# Mutations in a nanobody directed at acyl carrier protein

The nanobody covered a largely helical surface of a bacterial acyl carrier protein, where nonpolar side chains lay between acidic residues and a short loop.

Target sequence: MSSLLKATAEATVIAVIEDLIQDWGLELDGGVGPSTQLVANLEFASVDIIQLCVALEEAYSRKLGFQNLLMRDGSYVGDLSVSQIAAFIETRIAAGGGTAT

Starting nanobody: EVQLLESGGGEVQPGGSLRLSCAASGFTFRRAFMSWYRQAPGKQREWVSTIDVAGITYYAESVKGRFTISRDNAKNTLYLQMSSLRAEDTAVYYCARLRISSGDLSDPSGAVWGQGTLVTVKP

Predicted structure:
Amino acid sequence: MSSLLKATAEATVIAVIEDLIQDWGLELDGGVGPSTQLVANLEFASVDIIQLCVALEEAYSRKLGFQNLLMRDGSYVGDLSVSQIAAFIETRIAAGGGTAT
Amino acid sequence: EVQLLESGGGEVQPGGSLRLSCAASGFTFRRAFMSWYRQAPGKQREWVSTIDVAGITYYAESVKGRFTISRDNAKNTLYLQMSSLRAEDTAVYYCARLRISSGDLSDPSGAVWGQGTLVTVKP
Repeated sequence: MSSLLKATAEATVIAVIEDLIQDWGLELDGGVGPSTQLVANLEFASVDIIQLCVALEEAYSRKLGFQNLLMRDGSYVGDLSVSQIAAFIETRIAAGGGTAT
Repeated sequence: EVQLLESGGGEVQPGGSLRLSCAASGFTFRRAFMSWYRQAPGKQREWVSTIDVAGITYYAESVKGRFTISRDNAKNTLYLQMSSLRAEDTAVYYCARLRISSGDLSDPSGAVWGQGTLVTVKP
């Protein structure tokens, strides 16, 4: 029963990104999708990445630990795709389900 | 602070319809997972429906095809259109802003709740 109702993090990430960029005037072929990269395709600056992380934590009503996504082996990642962000969120939700109490 | 105020409950005959509303404040409504639950006397609170941030809707099997969840992000309002009502639908209906703790959209852990609105389906 419970597993049939899992949220699609990818759809949530896309919806939040589309909300954040709605006034940016970008011309995107096919809009925002799973392969869309924040820097290469959407021209996110560091502040935009932070705002996206904050908006996603607001949506889920919890901390998601995005520092672990943004940093790898002591260095900032160069870019992130929608699918990478969504996969990270799903990992956090799976881990957090046992510790939410 | 987060506040949720349900309205639209009342008495209705079997087969009738009602529309519930939930006015939300204190958070960015368009970026929240929102849900309806219900609780009949002597029973545990039961998940009814969820609408996600992307507008995708989910329903308990017992209400599928009869109830429609929707949201108006410009008015910060969540709706539940109920039709083909049955005696078994009699309950207090609650609006909820979900915390997504387990990924299960029917899991109410950490949710913020409204006060509820009573729906009575009279024989």

All structures and effects described here were predicted by models, and none was checked by experiment. Each variant was made from the parent sequence, meaning the best design up to that point, and residues were numbered sequentially along each chain rather than by an antibody scheme.

In the starting complex, CDR1 formed salt bridges with target D19 and E58, and CDR2 rested against target A11 and T12. CDR3 reached both target L5 to A7 and target Y60 to R62.

## D52→I and S101→D

Following D52→I and S101→D, the complex showed improved predicted binding. In CDR2, D52 had lacked a stable partner, whereas isoleucine lay against target T8, whose methyl group suits a nonpolar neighbour. In CDR3, position 101 gave up a backbone hydrogen bond to target R62 for glancing contacts, and some contacts elsewhere with target L5 and A7 disappeared. Neither mutation could be credited alone, and both entered the parent sequence.

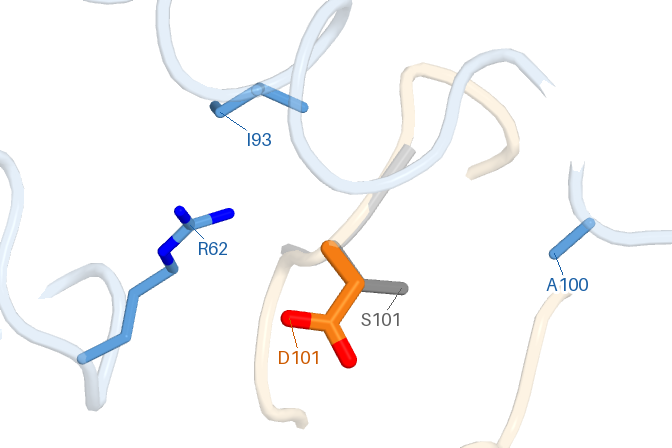
S101→D is shown with target R62, I93 and A100, with the old side chain in gray, the new one in orange and target residues in blue. In every panel, a dashed line is a polar contact in that particular model; some don't hold up in repeat predictions, and the text doesn't count them.

## R97→Q

The R97→Q variant was predicted to bind far worse. This CDR3 arginine had hydrogen-bonded to target S61 and the backbone of target E58. With glutamine, which is shorter and uncharged, the nanobody could not be placed reliably, suggesting that arginine's reach and hydrogen-bond donors mattered.

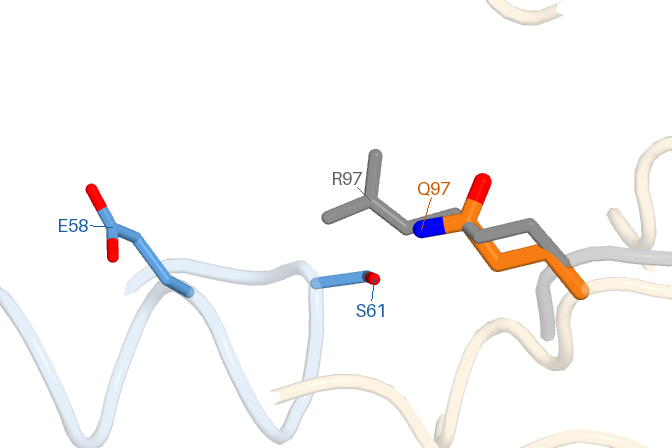
R97→Q is shown with target E58 and S61.

## S102→K

In essence, S102→K pushed predicted binding sharply downward. The CDR3 serine had brushed target L5 and I93, and lysine brushed only I93. Such faint contacts did not explain the size of the loss.

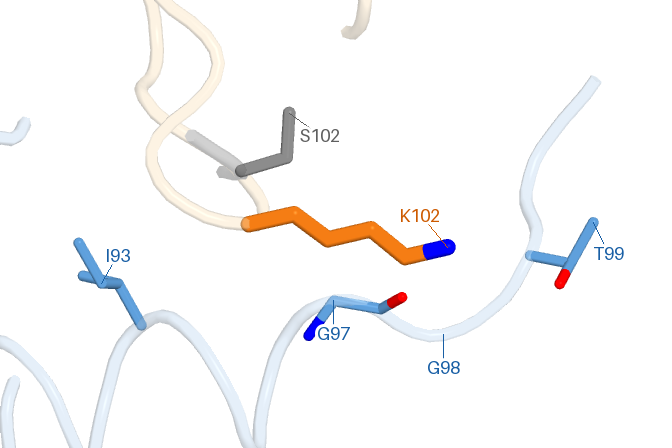
S102→K is shown with target I93, G97, G98 and T99.

## R31→Y and F33→Y

The combined R31→Y and F33→Y change hurt modelled binding severely. In CDR1, R31 had formed salt bridges with target D19 and E58, while F33 had rested against target T12, A59 and Y60. The variant gave no dependable structure, and this comparison alone could not separate the mutations.

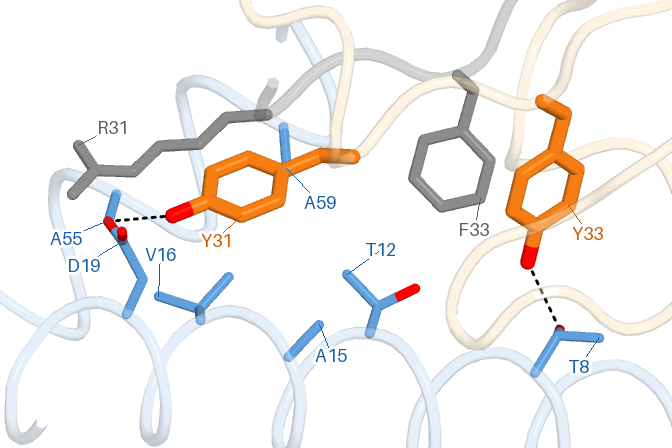
R31→Y and F33→Y are shown with target residues including T12, D19, A55 and A59.

## T28→N and R30→L

Relative to the parent sequence, T28→N with R30→L greatly weakened the predicted association. In CDR1, T28 had hydrogen-bonded to target E58, and R30 had paired with target D19. Leucine cannot form that salt bridge, which offered one possible cause, but the new complex was uncertain and neither mutation was tested alone.

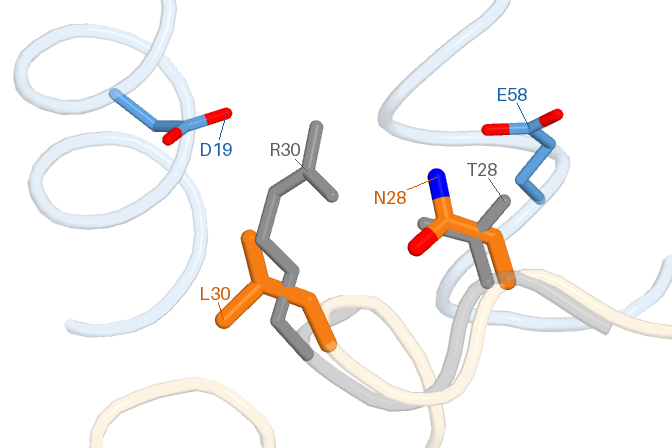
T28→N and R30→L are shown with target D19 and E58.

## T28→V and S102→P

Following T28→V and S102→P, the complex showed greatly impaired predicted binding, and its geometry was unresolved. Valine lacks the hydroxyl available to T28 for bonding to target E58, while proline may have constrained CDR3 near target L5 and I93. Either could have contributed.

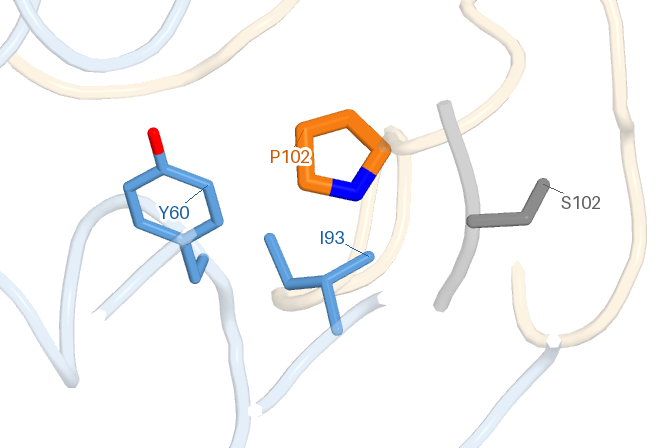
S102→P is shown with target Y60 and I93, with the variant laid onto the earlier design's pose.

## R31→Y

The R31→Y variant was predicted to bind better and became the parent sequence. Tyrosine gave up the salt bridges to target D19 and E58, but lay against target V16, D19 and A55 and hydrogen-bonded to D19. Binder T28 also gained a backbone hydrogen bond to target E58. A ring tipped with a hydroxyl appeared to suit this nonpolar patch and its acidic edge. The result also implicated F33→Y in the earlier double mutant's loss, at least alongside Y31.

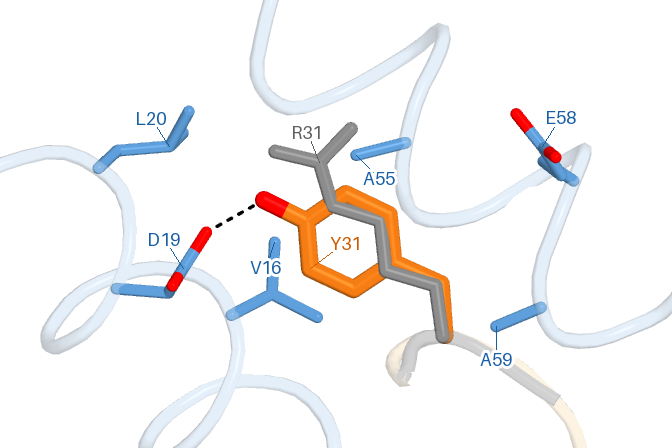
R31→Y is shown with target V16, D19, L20, A55, E58 and A59.

## L98→Q

The L98→Q mutation pushed computed binding downward. Both residues at this CDR3 position made a backbone hydrogen bond to target S61, so the contacts left the decline unexplained.

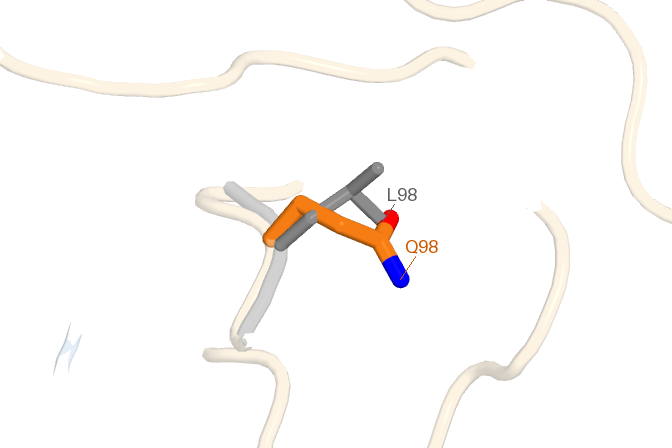
L98→Q is shown with no target residue close enough to be drawn.

## I100→R

The I100→R change hurt predicted binding severely. In CDR3, I100 had pressed against target Y60, with a hydrogen bond joining their backbones. No reliable arrangement emerged for arginine, whose long, charged side chain was probably a poor substitute for compact nonpolar packing.

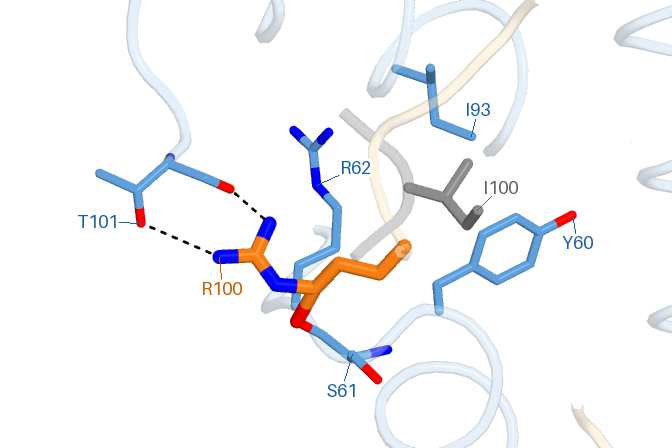
I100→R is shown with target residues including Y60, S61, R62 and I93.

## R99→N

Relative to the parent sequence, R99→N greatly weakened the modelled association. This CDR3 arginine had lain against target S61 and hydrogen-bonded to its backbone, despite the nearby positive charge of target R62. Asparagine removed that like-charge pairing but left the nanobody's placement uncertain, suggesting that arginine's contacts outweighed any repulsion.

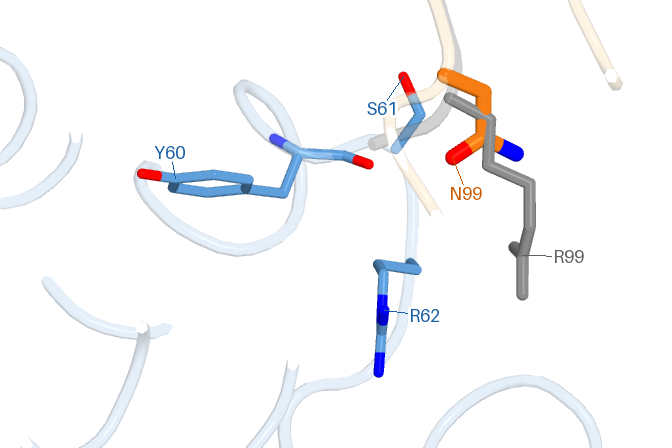
R99→N is shown with target Y60, S61 and R62.

## T28→N and G103→Y

Following T28→N and G103→Y, the complex showed greatly impaired computed binding and no well-defined structure. Binder T28 had hydrogen-bonded to target E58, and G103 in CDR3 had grazed target M1, L5 and I93. Tyrosine may have crowded the loop, but every variant altered at T28 also fared badly, so the cause remained open.

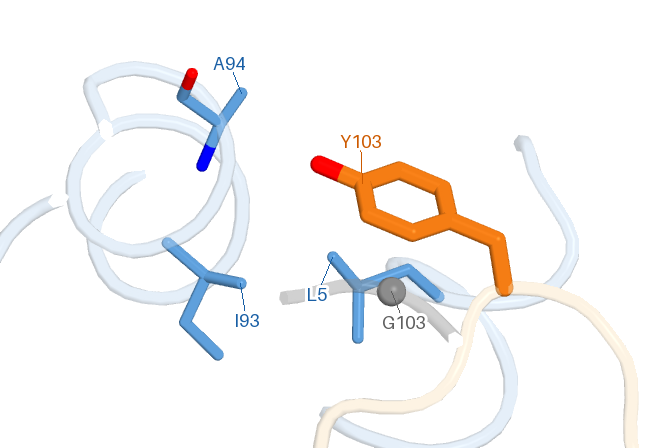
G103→Y is shown with target L5, I93 and A94.

## S102→D

The S102→D variant was predicted to bind far worse. Like lysine, aspartate kept only a faint contact with target I93. Binder L98 lost its hydrogen bond to target S61, although binder Y31 and D101 gained contacts with target A59 and R62, respectively. Losses with both charges suggested a need for a small, neutral residue here.

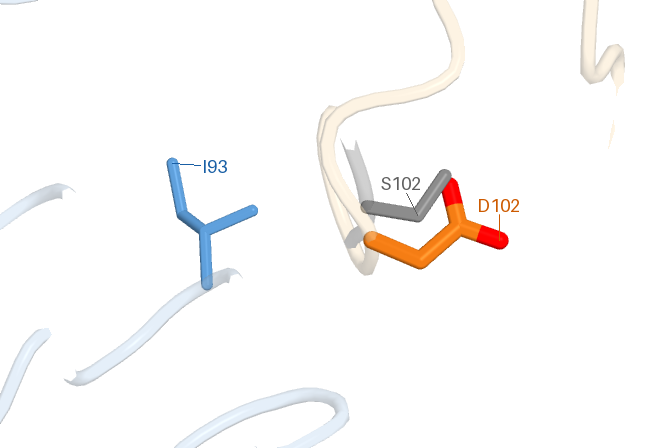
S102→D is shown with target I93.

## R97→Y

In essence, R97→Y drove predicted binding sharply downward. Tyrosine only skimmed target E58 and S61, where arginine had made hydrogen bonds, and binder T28, L98 and R99 each lost a hydrogen bond to one of those residues. Together with the glutamine result, this suggested that R97 helped organise a wider polar network.

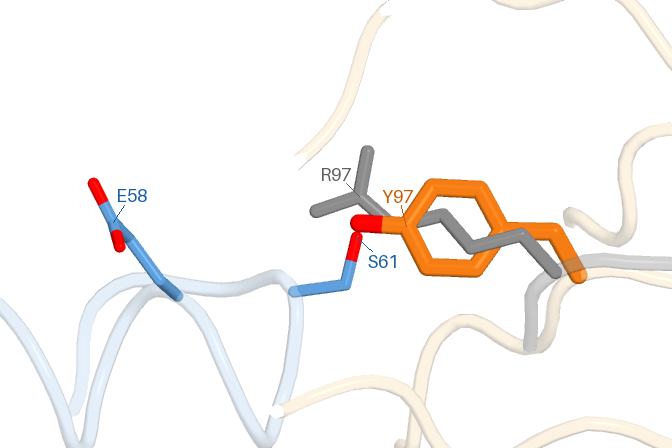
R97→Y is shown with target E58 and S61.

## A32→S

The A32→S change helped modelled binding and was carried forward. The CDR1 alanine had made no persistent contact, whereas serine lightly touched target A59. Binder Y31 also settled against A59, while binder R97 and L98 lost hydrogen bonds to target S61. A small adjustment of CDR1 may have been responsible, but these mixed changes did not clearly explain the gain.

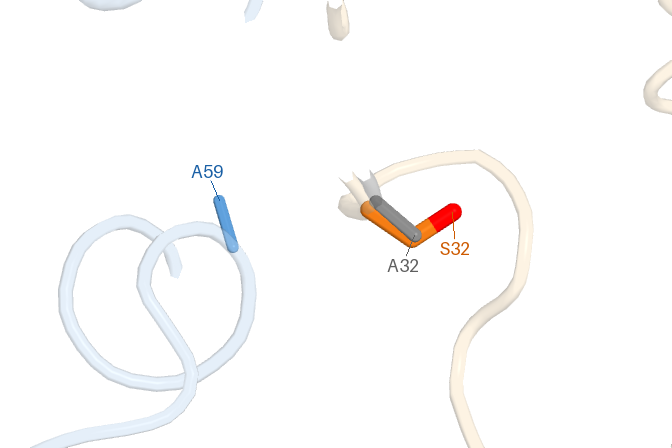
A32→S is shown with target A59.

## I100→W and S102→M

Relative to the parent sequence, I100→W with S102→M greatly weakened the predicted association. Both enlarged CDR3 side chains, one at target Y60 and the other near target L5 and I93. Crowding was plausible, but no trustworthy complex was obtained and neither mutation was isolated.

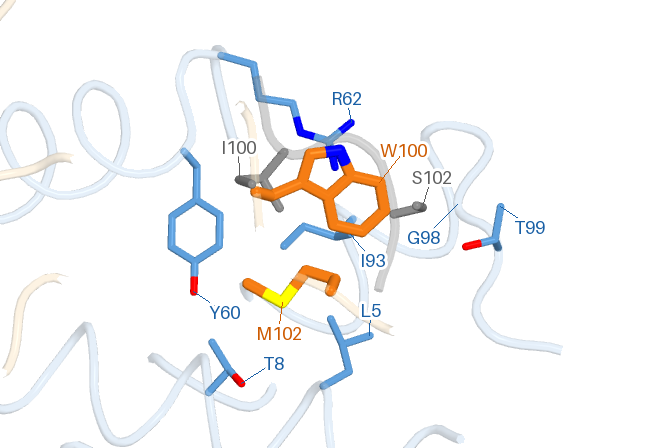
I100→W and S102→M are shown with target residues including L5, T8, Y60 and I93.

## I100→F

Following I100→F, the complex showed impaired predicted binding. Phenylalanine reached target L5 and T8 as well as Y60, but lacked isoleucine's backbone hydrogen bond to Y60. Binder T28 also lost its backbone bond to target E58, and binder R99 traded packing against target S61 for a backbone bond to target R62. As with the other large replacements here, added bulk may have disturbed the loop's fit.

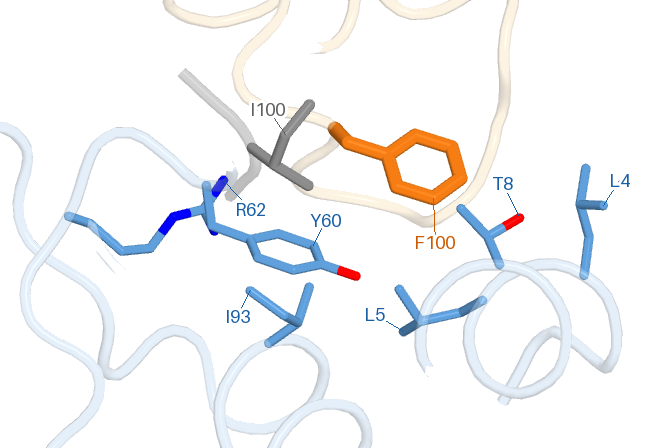
I100→F is shown with target L4, L5, T8, Y60, R62 and I93.

## R99→Y

The R99→Y variant was predicted to bind worse. Tyrosine lay against target S61 and R62 without charge repulsion, but lost the hydrogen bond to the S61 backbone. Binder I100 lost its backbone bond to target Y60, although binder R97 regained its bond to target S61. As with asparagine, removing the charge apparently did not repay the loss of arginine's interactions.

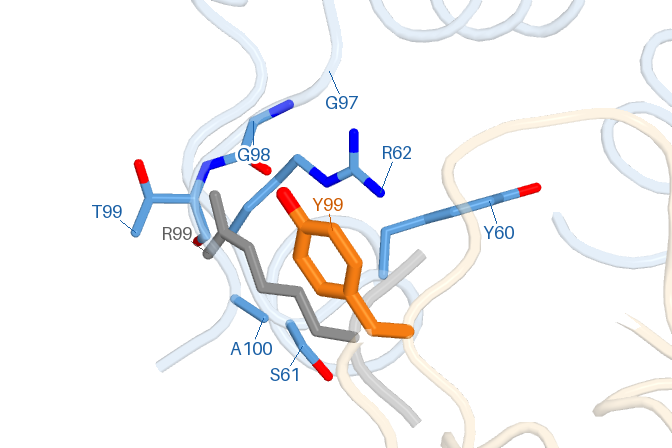
R99→Y is shown with target residues including Y60, S61 and R62.

## The resulting design and the target's preferences

The best design carried R31→Y, A32→S, D52→I and S101→D. It was predicted to bind far better than the starting nanobody, with a confidently modelled interface.

Final sequence: EVQLLESGGGEVQPGGSLRLSCAASGFTFRYSFMSWYRQAPGKQREWVSTIIVAGITYYAESVKGRFTISRDNAKNTLYLQMSSLRAEDTAVYYCARLRIDSGDLSDPSGAVWGQGTLVTVKP

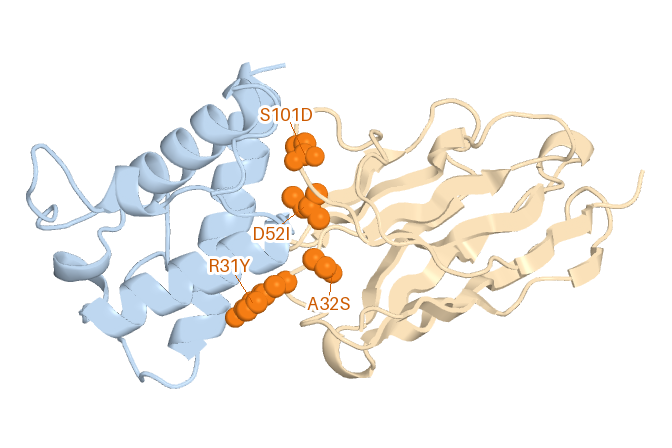
The whole final complex is shown with the target in pale blue, the binder in pale orange and side chains that differ from the start as orange spheres.

Against the target's helices, the predictions favoured mostly nonpolar packing. Binder Y31 covered target V16, A55 and A59 while hydrogen-bonding to target D19, and serine was preferred to alanine beside it at position 32. Binder F33 met target T8, T12, A59 and Y60, and binder I52, V53, A54 and Y58 met target T8, T12, A11 and L4, respectively.

Around this patch, they favoured arginines at binder positions 97 and 99, bonding to the backbones of target E58 and S61, and isoleucine at 100, pairing backbone to backbone with target Y60. The best design also joined binder T28 to target E58, with salt bridges from binder R30 and D101 to target D19 and R62, although these contributions were never isolated.

The predictions argued against replacing binder R97, L98 or R99 with the residues tried, enlarging I100, placing a charge at position 102, or adding a hydroxyl to F33 alongside Y31. Overall, they favoured extra packing from CDR1 and possibly CDR2, provided that CDR3 kept its hydrogen bonds to the target backbone.